The site on this target offers a binder nonpolar side chains spread across strands and loops, mixed with acidic residues and backbone groups that need polar partners. The chemical problem is to cover the greasy surface without leaving those polar groups buried and unsatisfied. The target is a DUF2283 domain-containing protein from a Dehalococcoidia bacterium, possibly a single domain of it, and the binder is a helical minibinder of 86 residues.

Target sequence: MQDQRAEYDEARDRLYVQLLDESVDNTVALDDRRSVDYTADGRIVGVQFAKPFAGGINLSGIPLARVVGALILQSGHKFRMVE

Starting binder sequence: SEVPKIIFALFKALKKGVDPKIIVEAYIKLIKDKPEKQQKNYAILFAQLVLSGDVDKKTFKKALDSQKKKYPKQEFIFKTIEEELN

Modelled complex:
């Protein structure tokens, strides 16, 4: 079982969507609000969203976007979805 | 490893309208010498990026088929991408 979950840090307005419980080897910044963490062998560990409450969540260009979006919805936190 | 960063850059170029045959060729050359497990993970990543954006899947698949003919020794990579797109 993968420990897949979305964790929201309300104090910092920061959301992390974890897909794997593995060490992060490298991080790819998609833009100033979104980054993707990877293992050494190329698997996605998780996705970080900066200021999702203030600025919304953009899933465009995120690998496994359907899984990421579903985990955010399941978290119970309501965010504006943007493009 | 810098490979994921390069894959994201190739996808960004694909979204901007660079010829998908050129993108697929660059991608194959990037990963053809990687161990099979890494080839699988990078193929899944590339396919998931295609599925995540406003990329015409039919046009991309046509470019994929064209490059398959040029790189017959890389069947594992192409098959993995194709399976993930379906």
């Amino acid at each position: 079982m993968q420990d897949q979950r979305a964790e929201y840090d309300e104090a910092r307005d920061r959301l992390y969507v974890q897909l794997l419980d593995e060490s992060v080897d490298n991080t790819v910044a998609l833009d100033d609000r979104r980054s993707v963490d990877y293992t050494a062998d190329g698997r996605i560990v998780g996705v970080q969203f900066a200021k999702p409450f203030a600025g919304g969540i953009n899933l465009s260009g995120i690998p496994l976007a359907r899984v990421v979006g579903a985990l955010i919805l399941q978290s119970g936190h309501k965010f504006r979805m943007v493009e | 490893s810098e490979v994921p960063k390069i894959i994201f850059a190739l996808f960004k170029a694909l979204k901007k309208g660079v010829d998908p045959k050129i993108i697929v060729e660059a991608y194959i050359k990037l990963i053809k010498d990687k161990p099979e497990k890494q080839q699988k993970n990078y193929a899944i990543l590339f396919a998931q990026l295609v599925l995540s954006g406003d990329v015409d899947k039919k046009t991309f698949k046509k470019a994929l088929d064209s490059q398959k003919k040029k790189y017959p020794k890389q069947e594992f990579i192409f098959k993995t991408i194709e399976e993930e797109l379906n």

All structures and binding effects here are model predictions, and experiments might show something different.

At the start, the binder's first helix lies against target V28, L30, V36, Y38 and P63. Its third helix runs past Y38 and meets the target loops at D41 to R43 and G61 to L64. Each variant is made from the running best, initially the starting design, and every change is to the binder.

## Variant 1: E25D

For E25D, the model expects binding to hold. Binder position 25, in the second helix, has no lasting contact with the target as either residue, and the shorter side chain keeps the negative charge. The starting design remains the running best.

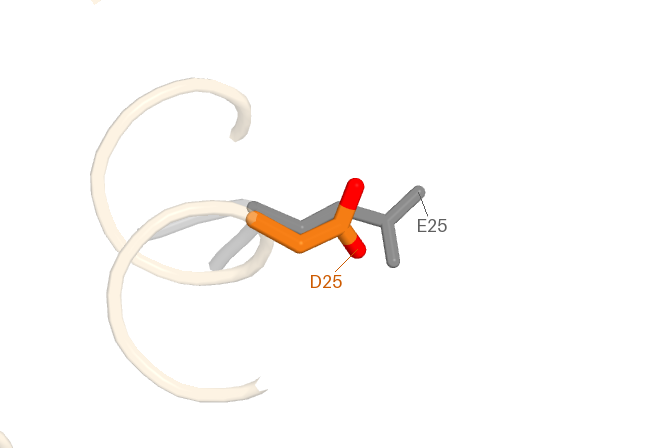
E25D, with the old side chain in gray and the new in orange; target residues, blue in these close-ups, are too distant to appear. Each close-up shows one of several predicted models, with close polar atoms joined by dashes; some don't hold up in repeat predictions, and the text doesn't count them.

## Variant 2: I31L

The I31L variant looks like a worse binder than the running best in the prediction, and is dropped. Binder I31, in the second helix, does not engage the target, yet with leucine the model cannot place the binder reliably. Moving the side chain's branch point may disturb the binder's own packing.

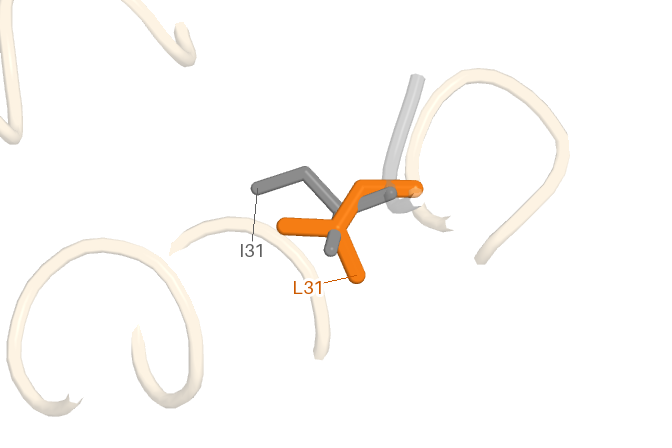
I31L, with no target residue near enough to draw.

## Variant 3: F11Y

The predicted effect of F11Y on binding is neutral. In the first helix, binder F11 only grazes target G61, whereas tyrosine rests against it. The added hydroxyl extends the side chain's reach, but the closer contact brings no clear gain, and the change is not adopted here.

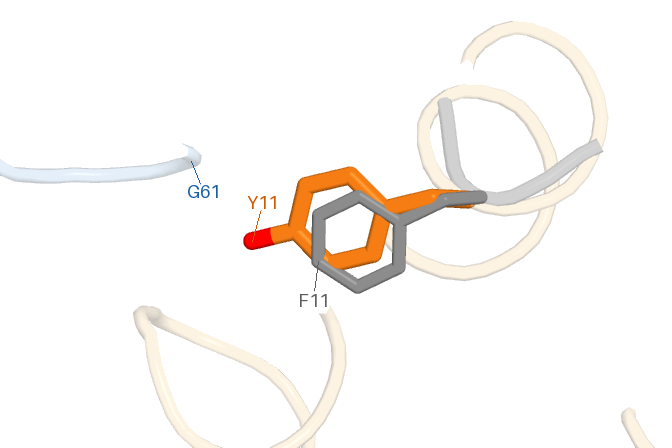
F11Y beside target G61.

## Variant 4: T59K

With T59K, modelled engagement of the target is reduced, so threonine stays. Neither residue at this position in the binder's fourth helix makes a steady target contact. However, binder Q48 loses its hydrogen bond to the backbone of target L64, which suggests an indirect effect on how the third helix sits.

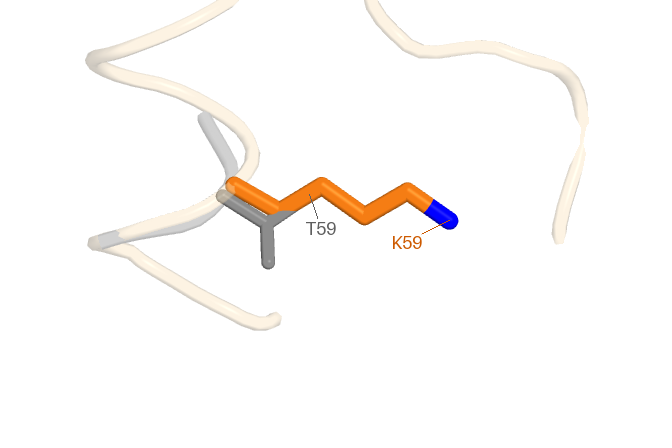
T59K, with no target residue in range.

## Variant 5: F8I

Carrying F8I, the binder is predicted to attach much less firmly, and the change is rejected. Binder F8 reaches from the first helix to target V28, L30, V36, Y38 and P63, while isoleucine yields no dependable complex. Isoleucine is still nonpolar, but it branches right beside the backbone, which may suit both the helix and this patch poorly.

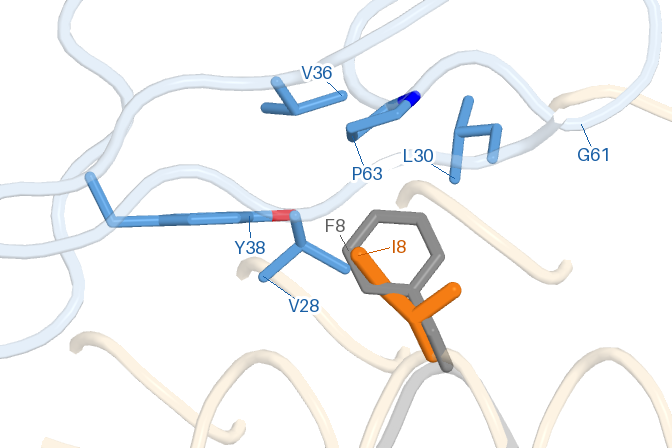
F8I with target V28, L30, V36, Y38, G61 and P63.

## Variant 6: K5F, F11H and L45F

Together, K5F, F11H and L45F are expected to lower affinity sharply. In the running best, binder K5 leans on target V28, F11 brushes G61, and L45, in the third helix, sits against Y38 and P63. With new rings at all these positions, the model finds no convincing arrangement. The loss cannot be assigned to any one change, and none is kept.

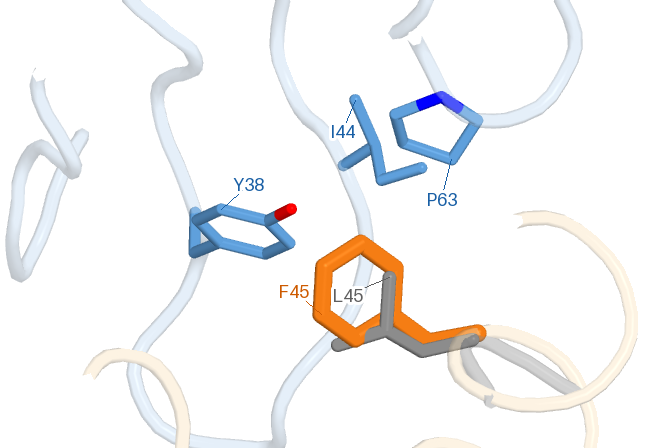
L45F near target Y38, I44 and P63, with the variant overlaid on the earlier design's pose.

## Variant 7: Q48R

For Q48R, the model expects binding to fall steeply. Binder Q48, in the third helix, lies against target P63 and L64 and hydrogen-bonds to the L64 backbone. With arginine the binding mode becomes uncertain. A longer, charged side chain probably cannot reproduce the amide's fit among nonpolar neighbors, and glutamine stays.

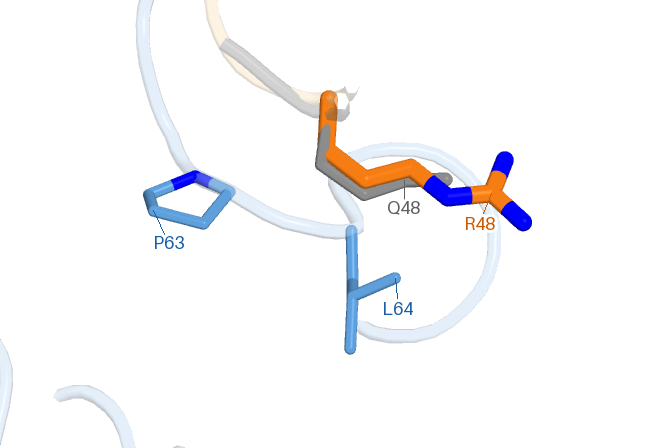
Q48R beside target P63 and L64.

## Variant 8: S1M, K5G and L45F

The variant with S1M, K5G and L45F looks like a much worse binder to the model, and is discarded. Binder S1 normally makes backbone hydrogen bonds with target D25 and N26, K5 covers V28, and L45 meets Y38 and P63. The variant has no reliable placement. L45F is shared with variant 6, but glycine could also loosen the first helix, so the cause is unresolved.

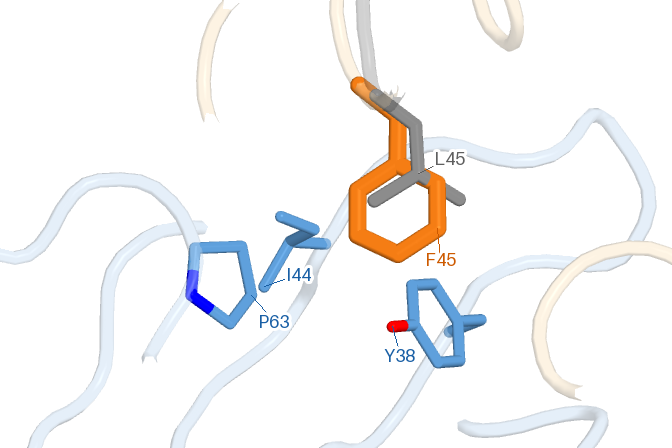
L45F with target Y38, I44 and P63.

## Variant 9: P4D

The effect of P4D on predicted binding is a large reduction. Binder P4, early in the first helix, presses its nonpolar ring against target Y38. Aspartate leaves the model unsure of the complex, plausibly because a carboxylate is costly to shield from water beside an aromatic ring. Proline is retained.

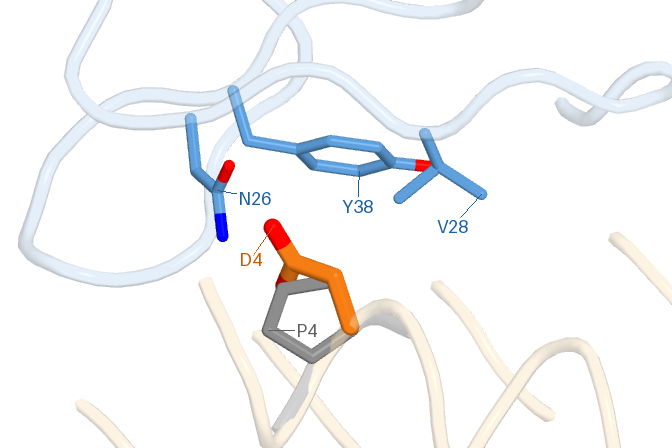
P4D near target N26, V28 and Y38, with the variant overlaid on the earlier design's pose.

## Variant 10: F8L, F11Y and E25D

With F8L, F11Y and E25D, predicted engagement improves, and this variant becomes the running best. Binder L8 keeps only target L30 from the broad patch that phenylalanine touched. Binder Y11 rests on G61, and the binder's D25 stays clear of the target. Binder K12 also gains a hydrogen bond to the backbone of target L30.

Leucine, smaller than phenylalanine and branched farther out than isoleucine, may let the first helix settle differently. F11Y and E25D are each neutral alone, but F8L is never tried alone, so the gain belongs to the combination.

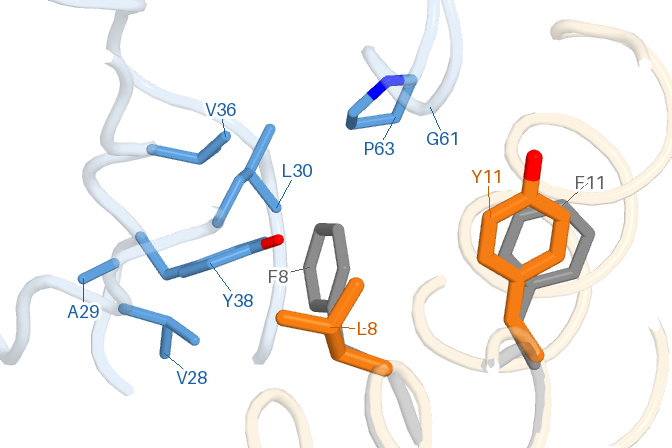
F8L and F11Y with target residues including V28, L30, Y38, G61 and P63.

## Variant 11: L49F

Carrying L49F, the binder is predicted to attach much more firmly, making this the running best. Position 49, in the binder's third helix, contacts target P63 both before and after. With the partner unchanged, the gain may come from a better fit, since aromatic faces stack favorably on proline rings.

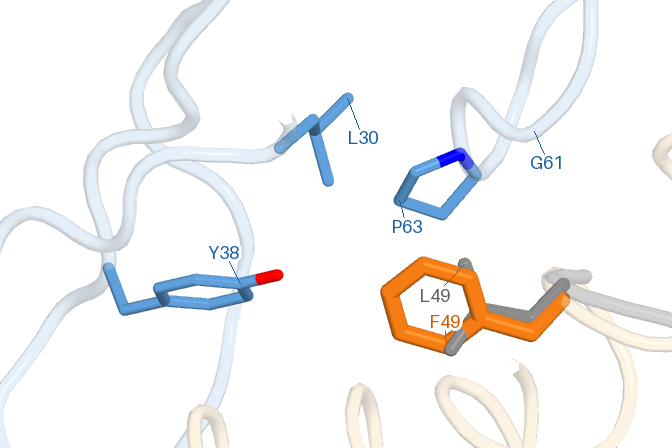
L49F with target L30, Y38, G61 and P63.

## Variant 12: K73E

K73E in the binder is expected to raise affinity, and it is carried forward into the running best. This loop position has no persistent target contact with either charge. The reversal might alter electrostatics within the binder, but the contacts do not explain the gain.

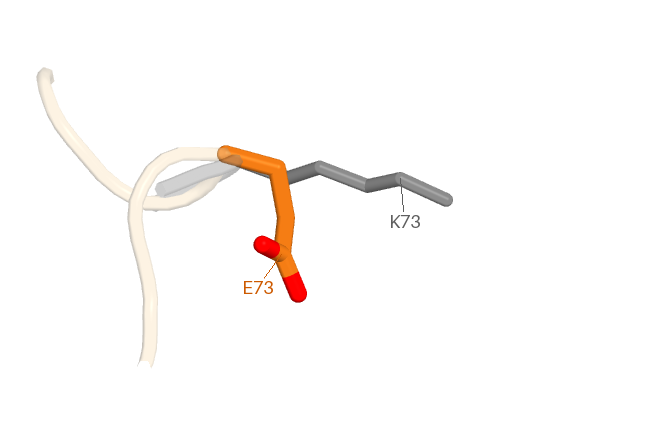
K73E, with no target residue close enough to show.

## Variant 13: L45F

For L45F alone, the model expects binding to fall sharply. In the running best, binder L45 nestles against target Y38, I44 and P63. Phenylalanine gives no trustworthy complex, probably because its rigid ring is too bulky for that space. The change is rejected, and it may also have contributed to the losses in variants 6 and 8.

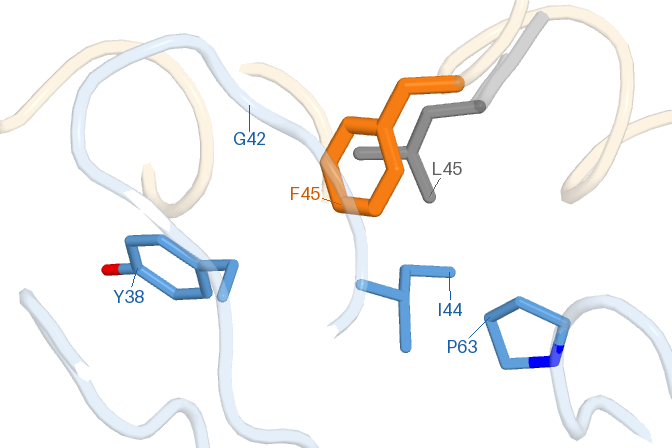
L45F among target Y38, G42, I44 and P63.

## Variant 14: L45A

The L45A variant looks like a far worse binder in the prediction, and is set aside. Alanine removes most of the side chain that meets target Y38, I44 and P63, and the model again cannot settle on a placement. Taken with L45F, this suggests a space that must be filled but not overfilled.

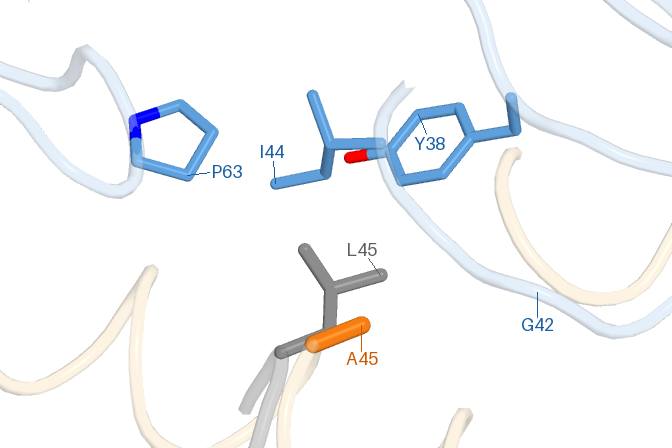
L45A among target Y38, G42, I44 and P63.

## Variant 15: V50A

The computed effect of V50A on binding is a large reduction, so valine stays. Neither residue holds a contact with the target, but nearby binder S52 loses the hydrogen bond it makes to the target G61 backbone in the running best. Valine may brace this end of the third helix from within the binder.

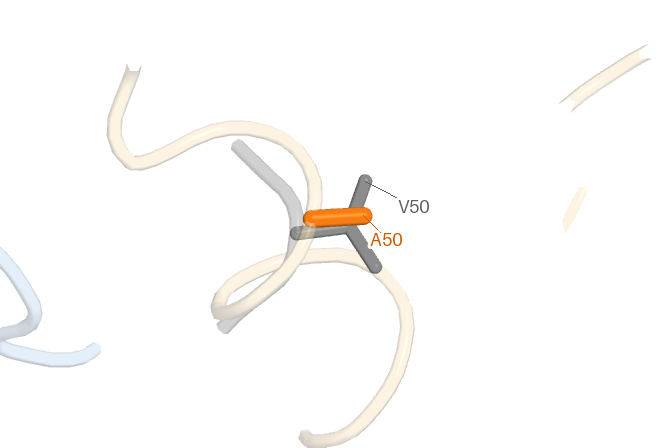
V50A, with no target residue within drawing distance.

## Variant 16: E84V

With E84V, predicted engagement drops greatly, and the change is not kept. Binder E84, in the fifth helix, has no regular target contact, yet valine leaves the complex poorly defined. Valine favors helices less than glutamate does, but the interface itself offers no explanation.

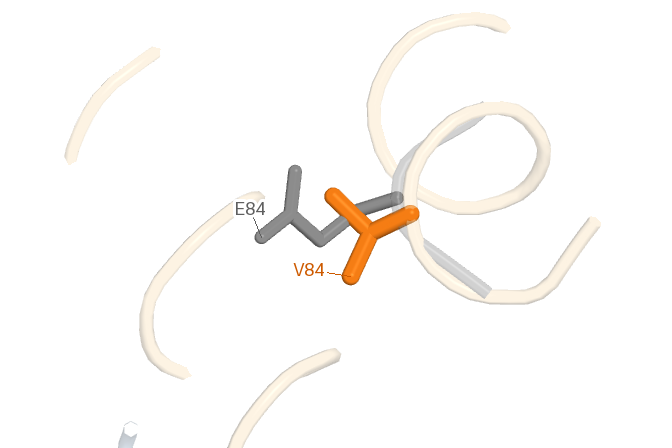
E84V, overlaid on the earlier design's pose, with no target residue nearby.

## Variant 17: Q48T

Carrying Q48T, the binder is expected to attach far less firmly, and glutamine again stays. No secure pose emerges with threonine, which is polar but probably too short to lie along target P63 and reach the L64 backbone. Since arginine also fares badly, the position seems to need glutamine's particular length and neutral amide.

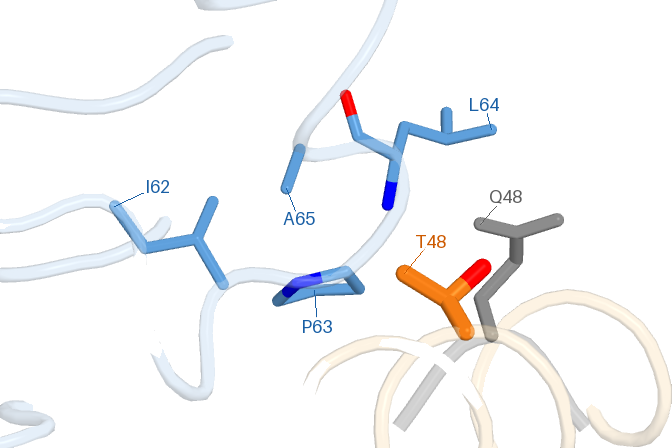
Q48T near target I62, P63, L64 and A65, with the variant overlaid on the earlier design's pose.

## Variant 18: S1T, L8Y and L45M

S1T, L8Y and L45M together are expected to lower affinity, and none is adopted. Binder T1 preserves the backbone hydrogen bonds with target D25 and N26. Binder Y8 touches V28 as well as L30 and hydrogen-bonds to the L30 backbone, while M45 keeps Y38 but trades I44 and P63 for G42.

Elsewhere, binder P4 picks up target N26, but K5 leaves V28, Y11 leaves G61, and K12 loses its bond to L30. The new contacts apparently do not make up for the lost ones, though no single change can be blamed.

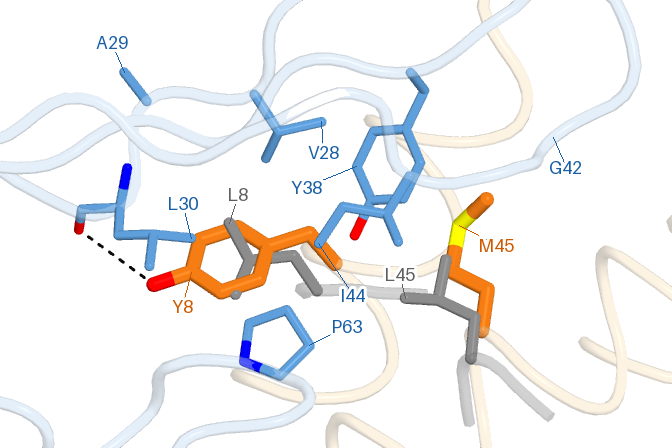
L45M and L8Y with target residues including V28, L30, Y38, G42, I44 and P63.

## Variant 19: Y11R

For Y11R, the model expects binding to fall a long way, so tyrosine is retained. Binder Y11 lies on target G61, whereas arginine gives no well-defined complex. Phenylalanine and tyrosine are both tolerated here, which suggests that this glycine suits a large neutral ring better than a flexible, charged chain.

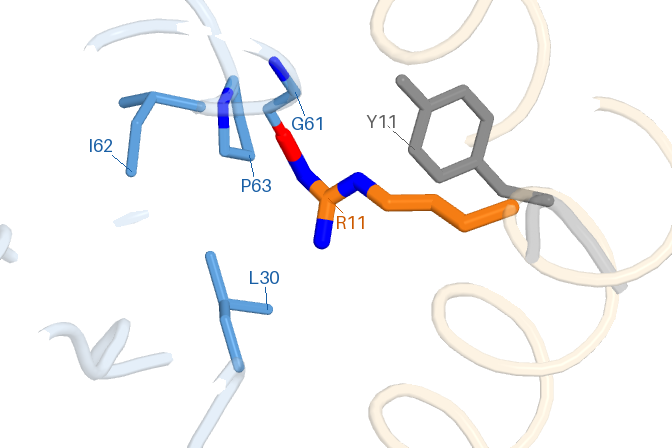
Y11R with target L30, G61, I62 and P63.

## The overall best design

The best design is variant 12, which carries F8L, F11Y, E25D, L49F and K73E. It is predicted to bind far better than the start, and the model is confident in its interface.

Final binder sequence: SEVPKIILALYKALKKGVDPKIIVDAYIKLIKDKPEKQQKNYAILFAQFVLSGDVDKKTFKKALDSQKKKYPEQEFIFKTIEEELN

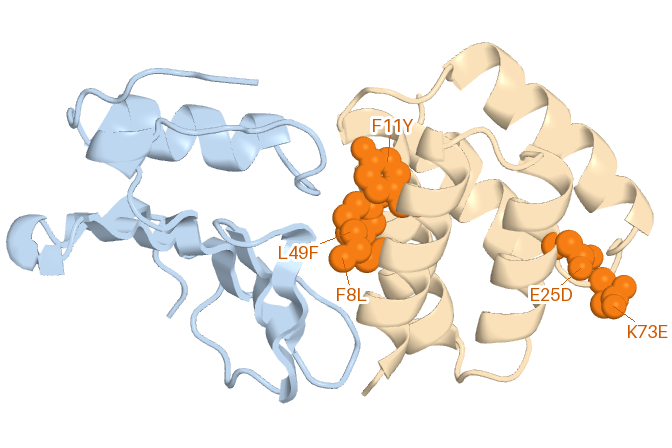
The final complex, with the target pale blue, the binder pale orange and the side chains that differ from the start as orange spheres.

## What the target wants

The predictions favor nonpolar side chains of well-matched shape over target L30, Y38, I44 and P63. On the binder, that means proline at 4, leucine at 45 and phenylalanine at 49. Leucine at 8 is favored in combination with Y11 and D25, and position 11 suits phenylalanine or tyrosine beside target G61.

Around this center, the favored design hydrogen-bonds mostly to the target's backbone: binder S1 to D25 and N26, K12 to L30, N41 to D41, Q48 to L64, and S52 to G61. Binder D54 adds a bond to target S60. Of these positions, only 48 is probed by single changes, and both argue for glutamine.

The predictions disfavor aspartate at binder position 4, isoleucine at 8, arginine at 11 or 48, threonine at 48, and either phenylalanine or alanine at 45. Away from the interface, they favor glutamate at 73 and keeping I31, V50, T59 and E84, so a position without target contacts is not necessarily free to change.